Substitutions in a nanobody against a DUF2262 domain-containing protein from Pseudonocardiaceae

Target sequence: MTITIPGFGELPPVDHTPDGVACWNTTAAGTSVSVLVEDPATTDDLDLPFIGSVLEDRERLLITAQLAVADHLREHPDYEAGAVADPEFTFHPGRDWLVRFAECRVPGFTELGIVVVFNGADVVGVDDLADVDLADD

Starting nanobody (both chains numbered sequentially): QVQLVESGGGLVQAGGSLRLSCAASGIFVSFSVMGWYRQAPGKERELVAGISPSGDSTYYADSVKGRFTISRDNAKNTVYLQMNSLKPEDTAVYYCAAFYFGRPVKKYWGQGTQVTVSS

Predicted complex (target, then binder):
């Protein structure tokens, strides 16, 4: 069943998801947007108006994300504003979401891109996906 | 529970080919950055190839560019590494990794599959 994000549009369901996972995605105007519900019990916490508000304000929120990347990479002398590109948005139930910049032009650091994790409008984490030292404990 | 199960490794002569598979359960590969890593004896684990959640962007280490191809099959929730023109230097344990965009964002490893390339 397709979902509708206010002010953005419809996202078709992704077929053949693993047990208990529901996913909707689209690429519109060069923007990749995905919605992931890992636990069916949390489906009622999916906040489509919130998702719409993030996407409507995405230019400002991407600046926030870029500043978080700059802080994460502050030791690296080659980082400049605009060094990250190709944002991909992923939304969860509630107010949790993330943006992955698929391109990061900082040599030797971000071959798989860099992720900025949000709750609401607040950055709660930055992860370099190629970093083998990333711990989840 | 998340599992990544690699298969397709083995012994092959230099110049040969192998296709590795990574079957995922408990996560959705289209919501992950998927990667193949390798670790040769006495060396640190290194990233070999990666594929974006959309499938639109890929990464390859310089040492494998033009020889290895990463791909995926969403219906099977499986990621592949096609390895052509294999060299003895490619001998390693190959690991599938998933950087899953769940709550929280997590990295998962498979148990590895041995690739041995004889000269």
């Amino acid at each position: 069943m397709t979902i509708t994000i206010p002010g953005f549009g419809e996202l078709p369901p992704v077929d053949h998801t693993p047990d208990g996972v529901a996913c909707w995605n689209t690429t519109a105007a060069g923007t990749s947007v995905s919605v992931l519900v890992e636990d069916p019990a949390t489906t009622d916490d999916l906040d489509l108006p919130f998702i719409g508000s993030v996407l409507e304000d995405r230019e400002r929120l991407l600046i926030t994300a870029q500043l978080a990347v700059a802080d994460h990479l502050r030791e690296h002398p080659d980082y400049e504003a605009g060094a990250v590109a190709d944002p991909e948005f992923t939304f969860h139930p509630g107010r949790d979401w993330l943006v992955r910049f698929a391109e990061c032009r900082v040599p030797g650091f971000t071959e798989l891109g860099i992720v900025v994790v949000f709750n609401g409008a607040d950055v709660v984490g930055v992860d370099d996906l190629a970093d083998v030292d990333l711990a989840d404990d | 529970q998340v599992q990544l199960v690699e298969s397709g490794g083995g012994l092959v002569q230099a110049g040969g080919s192998l296709r590795l598979s990574c079957a995922a359960s408990g996560i959705f590969v289209s919501f992950s950055v998927m990667g193949w890593y390798r670790q040769a004896p006495g060396k640190e684990r290194e990233l070999v190839a990666g594929i974006s959640p959309s499938g639109d962007s890929t990464y390859y280490a310089d040492s494998v560019k033009g020889r290895f191809t990463i791909s995926r099959d969403n219906a099977k929730n499986t990621v592949y590494l096609q390895m052509n023109s294999l060299k003895p230097e490619d001998t390693a344990v190959y690991y599938c990794a998933a950087f899953y965009f769940g709550r929280p964002v997590k990295k998962y490893w498979g148990q590895g599959t041995q690739v041995t390339v004889s000269s």

Every structure here was predicted, and each verdict on binding comes from a computed assessment of the interface, not from a measurement.

1. F101L, in the nanobody's CDR3, ranked better than the starting design. Phe101 had packed against the target's Leu98, Arg100, Val115 and Leu129, whereas leucine kept only the backbone hydrogen bond to His92. Nearby, the binder's Arg103 traded a hydrogen bond to the backbone of target Pro93 for one to that of Phe118, and began packing on Val117. The smaller side chain may have let the loop settle more comfortably. This variant became the template for further changes.

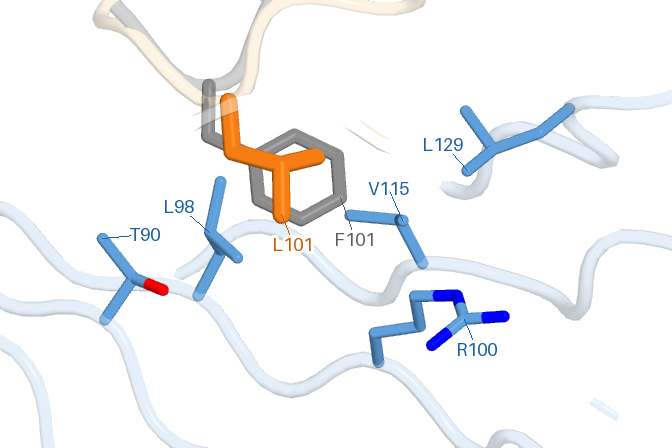
F101L with target Leu98, Arg100, Val115 and Leu129, showing the old side chain in gray, the new one in orange and target residues in blue. Dashes in these pictures mark polar contacts in a single prediction; only those that persist from model to model count as bonds in the text.

2. S52Y/R103I underperformed the template in silico. In CDR2, tyrosine replaced a barely engaged serine, packing on target Arg100 and Leu112 and hydrogen bonding to the Glu111 backbone. In CDR3, isoleucine still lay against the target's His92, Asp96 and Val117 and added Trp97, but the salt bridge to Asp96 and the hydrogen bonds involving Glu38 and Phe118 were gone. Losing that polar network is a plausible cause, although neither substitution was tested alone.

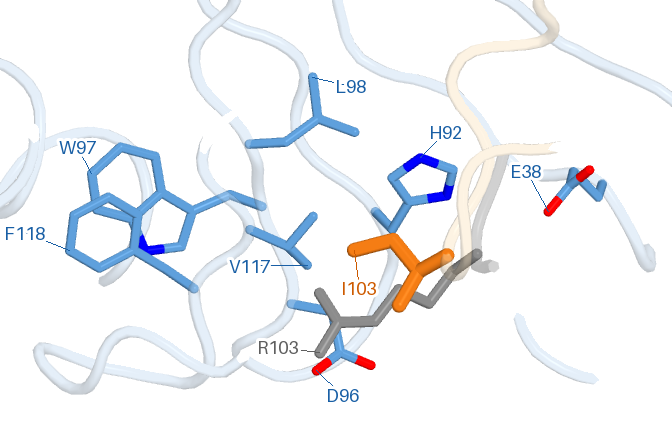
R103I with target Glu38, His92, Asp96, Trp97, Val117 and Phe118.

3. K106R was predicted to be neutral. Lys106 in CDR3 had no persistent contact with the target, while arginine formed a salt bridge with target Glu38. An exposed ion pair can cost about as much in displaced water and lost mobility as it returns, which may be why the template stayed unchanged.

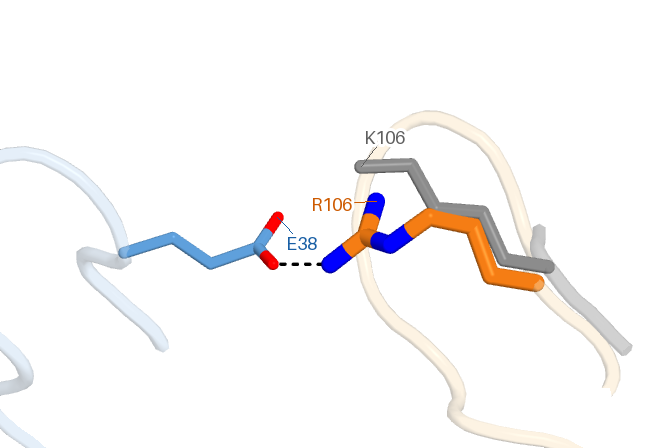
K106R with target Glu38.

4. Y59R ranked worse. The CDR2 tyrosine had rested on target Glu111, but arginine hardly reached that residue despite its complementary charge. The binder's Lys107 also lost its salt bridge to target Asp127. A flat, rigid ring probably covered the glutamate side chain better than a flexible cation could.

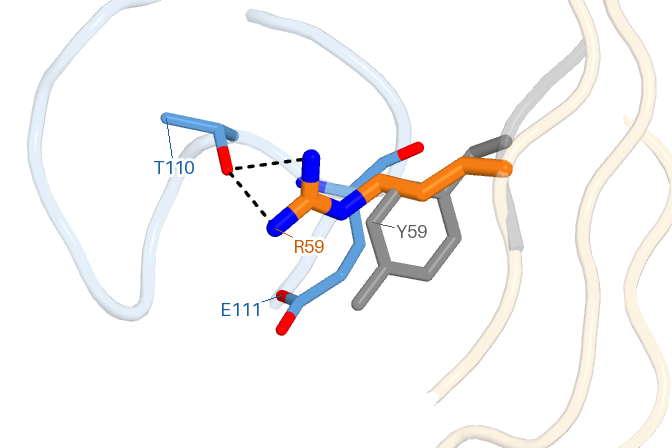
Y59R with target Thr110 and Glu111.

5. F99Y was computed to be unfavorable. Phe99 in CDR3 had packed on a hydrophobic patch formed by the target's Leu112, Leu129 and Val132, and tyrosine retained only Leu129. The binder's Arg103 shifted from Val117 and Phe118 back to Pro93, and its Lys107 let go of Asp127. The added hydroxyl seems to have fitted poorly among nonpolar side chains, disturbing the rest of the loop.

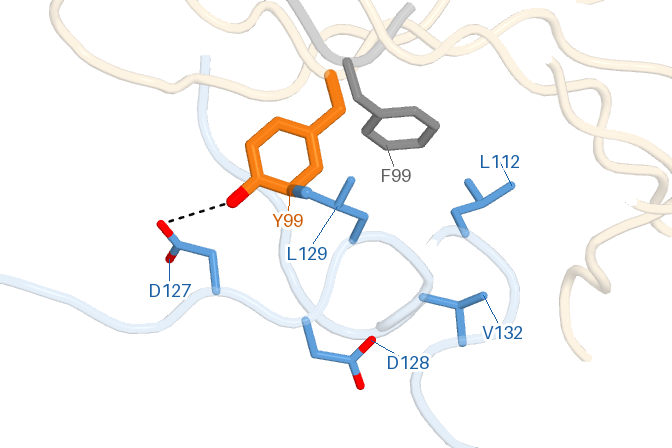
F99Y with target Leu112, Leu129 and Val132.

6. F28Y/K107V made the nanobody far less likely to bind, by the model. In CDR1, tyrosine kept the phenylalanine's contacts with target Val14, Thr17 and Pro18, added His16 and Cys23, and hydrogen bonded to the Asp15 backbone. In CDR3, valine could not reproduce the lysine's salt bridge to target Asp127 and only grazed Leu134. The binder's Arg103 also lost its bond to Phe118. The missing charge looked the likelier culprit, but the pair could not establish that.

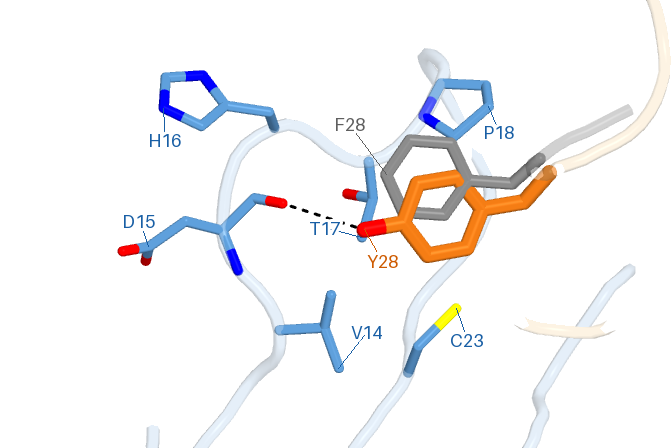
F28Y with target Val14, Asp15, His16, Thr17, Pro18 and Cys23.

7. V33I was predicted to be deleterious. At this CDR1 position, isoleucine touched the same target residues as valine: Arg100, Leu112 and Leu129. The differences lay in CDR3, where Arg103 lost target Val117 and Phe118, and Lys107 exchanged its Asp127 salt bridge for a hydrogen bond to the Asp131 backbone. One extra carbon in a snug site may have nudged the neighboring loop out of place.

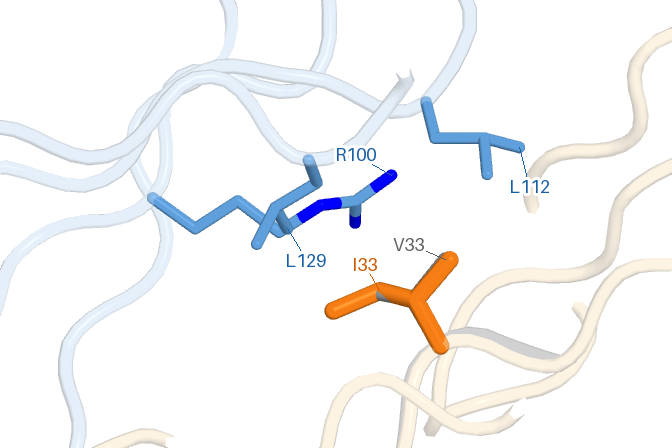
V33I with target Arg100, Leu112 and Leu129.

8. V33G also underperformed in silico. With no side chain, the position lost its packing on target Arg100, Leu112 and Leu129. New contacts from the binder's Leu101 to Leu98 and from its Lys107 to the Asp128 backbone did not make up for it. Taken with the isoleucine result, this suggested a space that needed filling but had room for little more than valine.

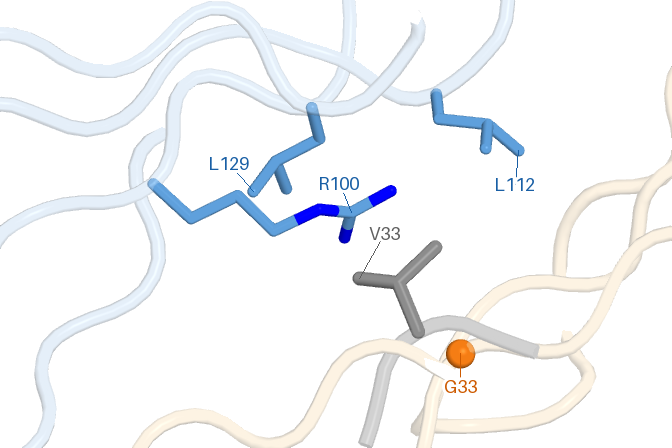
V33G with target Arg100, Leu112 and Leu129.

9. V105I outperformed the template in silico. Valine in CDR3 had only skimmed the target's Leu98, Val115, Asp127 and Leu129, whereas isoleucine packed properly against the first three, with no contact changes elsewhere. Here the extra carbon apparently closed a gap over a largely hydrophobic surface. The substitution joined F101L in the template.

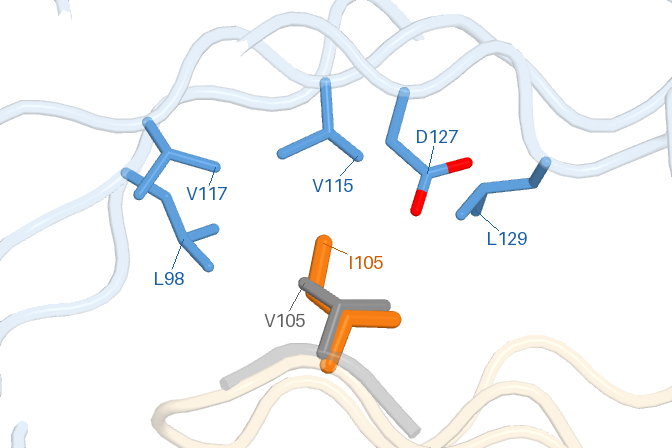
V105I with target Leu98, Val115, Asp127 and Leu129.

10. K107N ranked far worse. The short, uncharged asparagine gave up the salt bridge to target Asp127 and barely met Val132. Elsewhere, binder residues Phe28, Phe31 and Arg103 lost packing on Val14, Ser34 and Val117, respectively. Gains such as hydrogen bonds from the binder's Asp56 to Thr27 and Tyr100 to Glu38 did not compensate. Together with variant 6, this pointed to a need for a long, positive side chain beside this acidic stretch of the target.

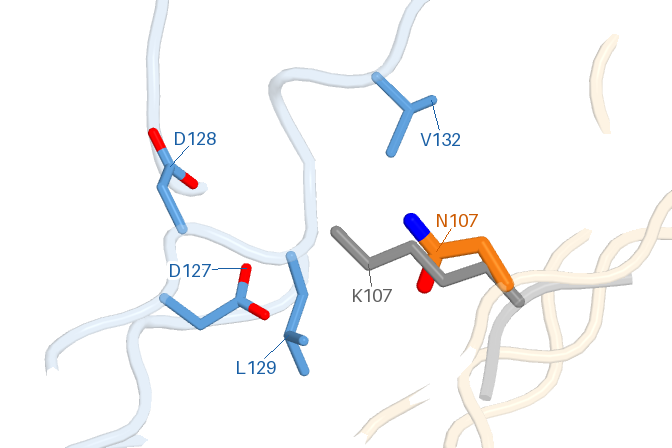
K107N with target Asp127, Asp128, Leu129 and Val132.

11. G50Y/S57Y was computed to be strongly unfavorable. Both CDR2 positions had been only marginally in contact. Tyr50 packed on target Arg100 and Leu112 and hydrogen bonded to Arg100 and the Ala102 backbone, while Tyr57 packed on Asp86, Glu88 and Ala102. However, the binder's Val33 lost Leu112, and its Arg103 lost Val117 and Phe118. The added bulk may have displaced better contacts than it made, though the blame could not be assigned to either ring.

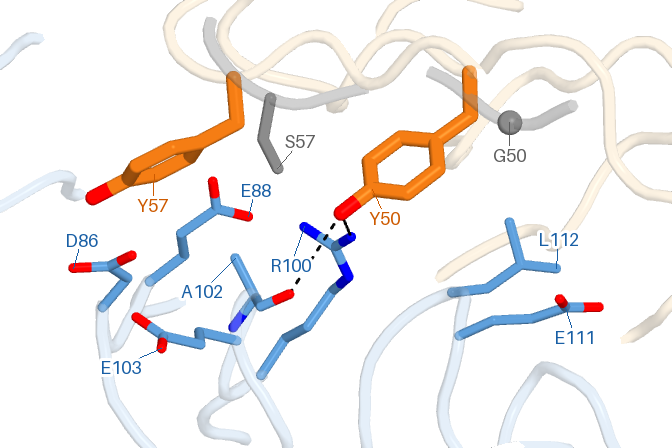
G50Y/S57Y with target Asp86, Glu88, Arg100, Ala102 and Leu112.

12. Y59K left the nanobody less likely to bind, by the model. Lysine replaced the ring's packing on target Glu111 with a hydrogen bond to that residue's backbone, and made no salt bridge. The binder's Arg103 again lost Val117 and Phe118. As with arginine, a positive charge appeared to be a poor exchange for the aromatic surface.

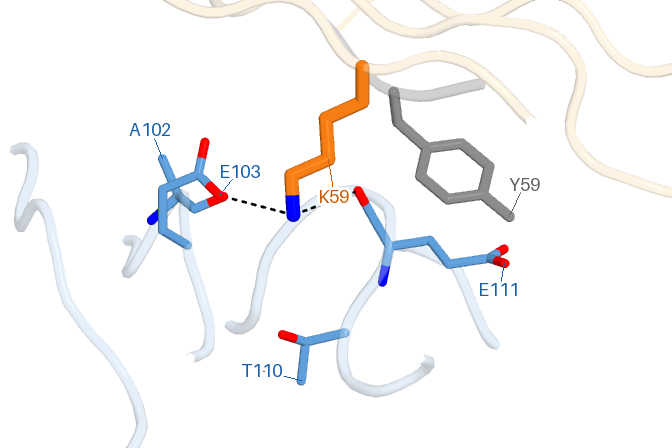
Y59K with target Thr110 and Glu111.

13. F28P/K106R was predicted to be beneficial. Phe28 had been touching target Val14, His16 and Pro18, and proline kept only Pro18. Arg106 turned the lysine's glancing contact with target Glu38 into a salt bridge, and the binder's Tyr100 gained a hydrogen bond to the same glutamate. Proline may have stiffened CDR1, or the arginine may have helped more now that Ile105 was its neighbor. K106R had been neutral on an earlier template and F28P was never tried alone, so the credit remained uncertain. Both were carried forward.

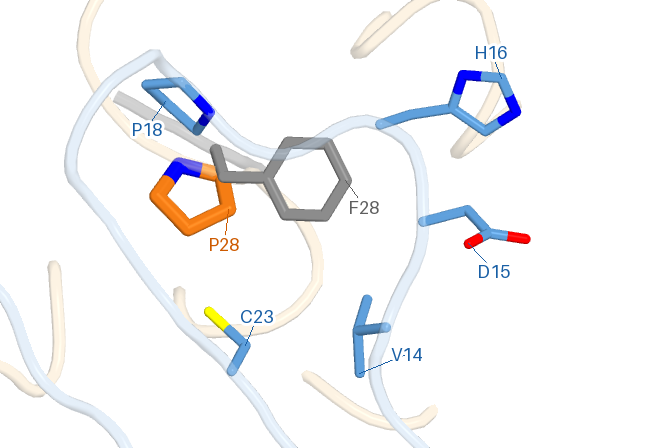
F28P with target Val14, His16 and Pro18.

14. Y59R, repeated on the updated template, again ranked worse. This time arginine both packed on target Glu111 and hydrogen bonded to its backbone, and the binder's Arg103 gained a hydrogen bond to the backbone of target Trp97. These contacts do not explain the decline, but the result agreed with the earlier ones in favoring tyrosine.

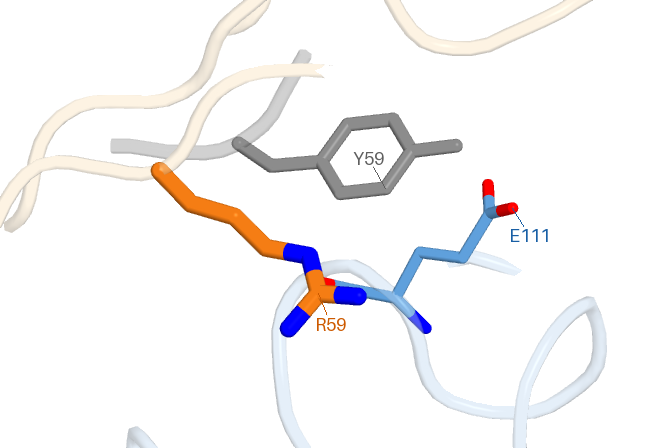
Y59R with target Glu111.

15. R106G was predicted to be severely deleterious. Glycine abolished the salt bridge to target Glu38 and made no lasting contact of its own, while the binder's Phe31 slipped off Val14. Since lysine had once matched arginine without forming that bridge, the ion pair was probably only part of the story. Glycine also removed a positive charge facing an acidic target and may have loosened CDR3.

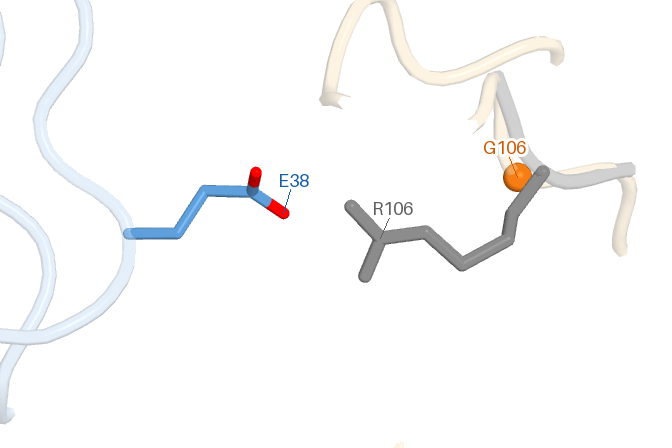
R106G with target Glu38.

16. F31P underperformed in silico. The CDR1 phenylalanine had spanned target Val14, Cys23, Ser34 and Leu36, but proline reached only Cys23 and Leu36. The binder's Pro28 picked up Val21, and its Ser30 packed on Val14 and hydrogen bonded to Asn25, without restoring the ranking. Unlike position 28, this site seemed to need the reach of a large ring.

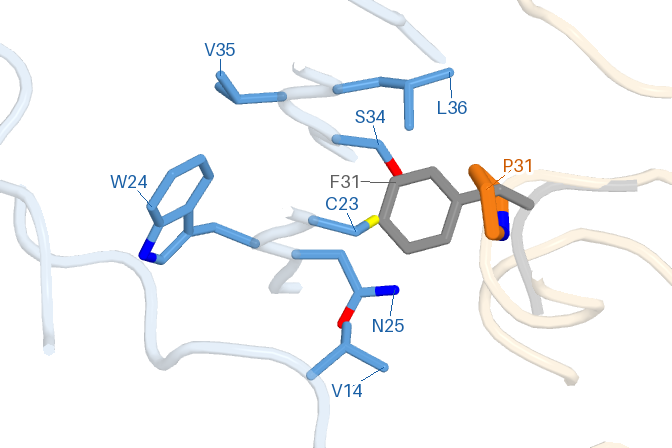
F31P with target Val14, Cys23, Ser34 and Leu36.

The best design overall was variant 13, carrying F28P/F101L/V105I/K106R. It ranked far better than the starting nanobody, and its interface was predicted with confidence.

Final sequence: QVQLVESGGGLVQAGGSLRLSCAASGIPVSFSVMGWYRQAPGKERELVAGISPSGDSTYYADSVKGRFTISRDNAKNTVYLQMNSLKPEDTAVYYCAAFYLGRPIRKYWGQGTQVTVSS

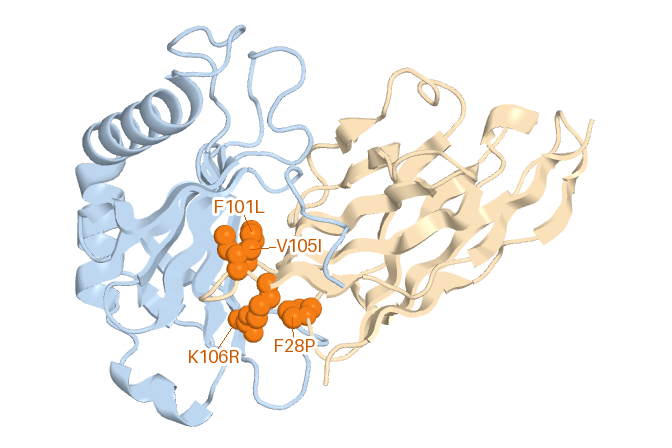
The whole final complex, with the target in pale blue, the binder in pale orange and the side chains that differ from the start as orange spheres.

For this target, the predictions favored a CDR3 that combined closely fitted hydrophobic residues with long, positive ones. On the hydrophobic side, that meant binder Phe99 on target Leu112, Leu129 and Val132, Ile105 on Leu98 and Val115, and leucine over phenylalanine at 101. On the charged side, binder Lys107 paired with target Asp127, Arg106 with Glu38 and Arg103 with Asp96, although the evidence for Arg103 came from a double substitution. Outside CDR3, the model preferred Phe31 across the target's Val14, Cys23, Ser34 and Leu36, valine at 33 against Arg100, Leu112 and Leu129, and Tyr59 on Glu111. Position 28 did not appear to need an aromatic ring.

The changes to avoid, by the same predictions, were removing the CDR3 charges, adding a hydroxyl at 99, moving to isoleucine or glycine at 33, putting proline at 31, placing a cation at 59 and crowding CDR2 with tyrosines at both 50 and 57. Extra contacts alone were a poor guide, especially when they came at the expense of those CDR3 already made.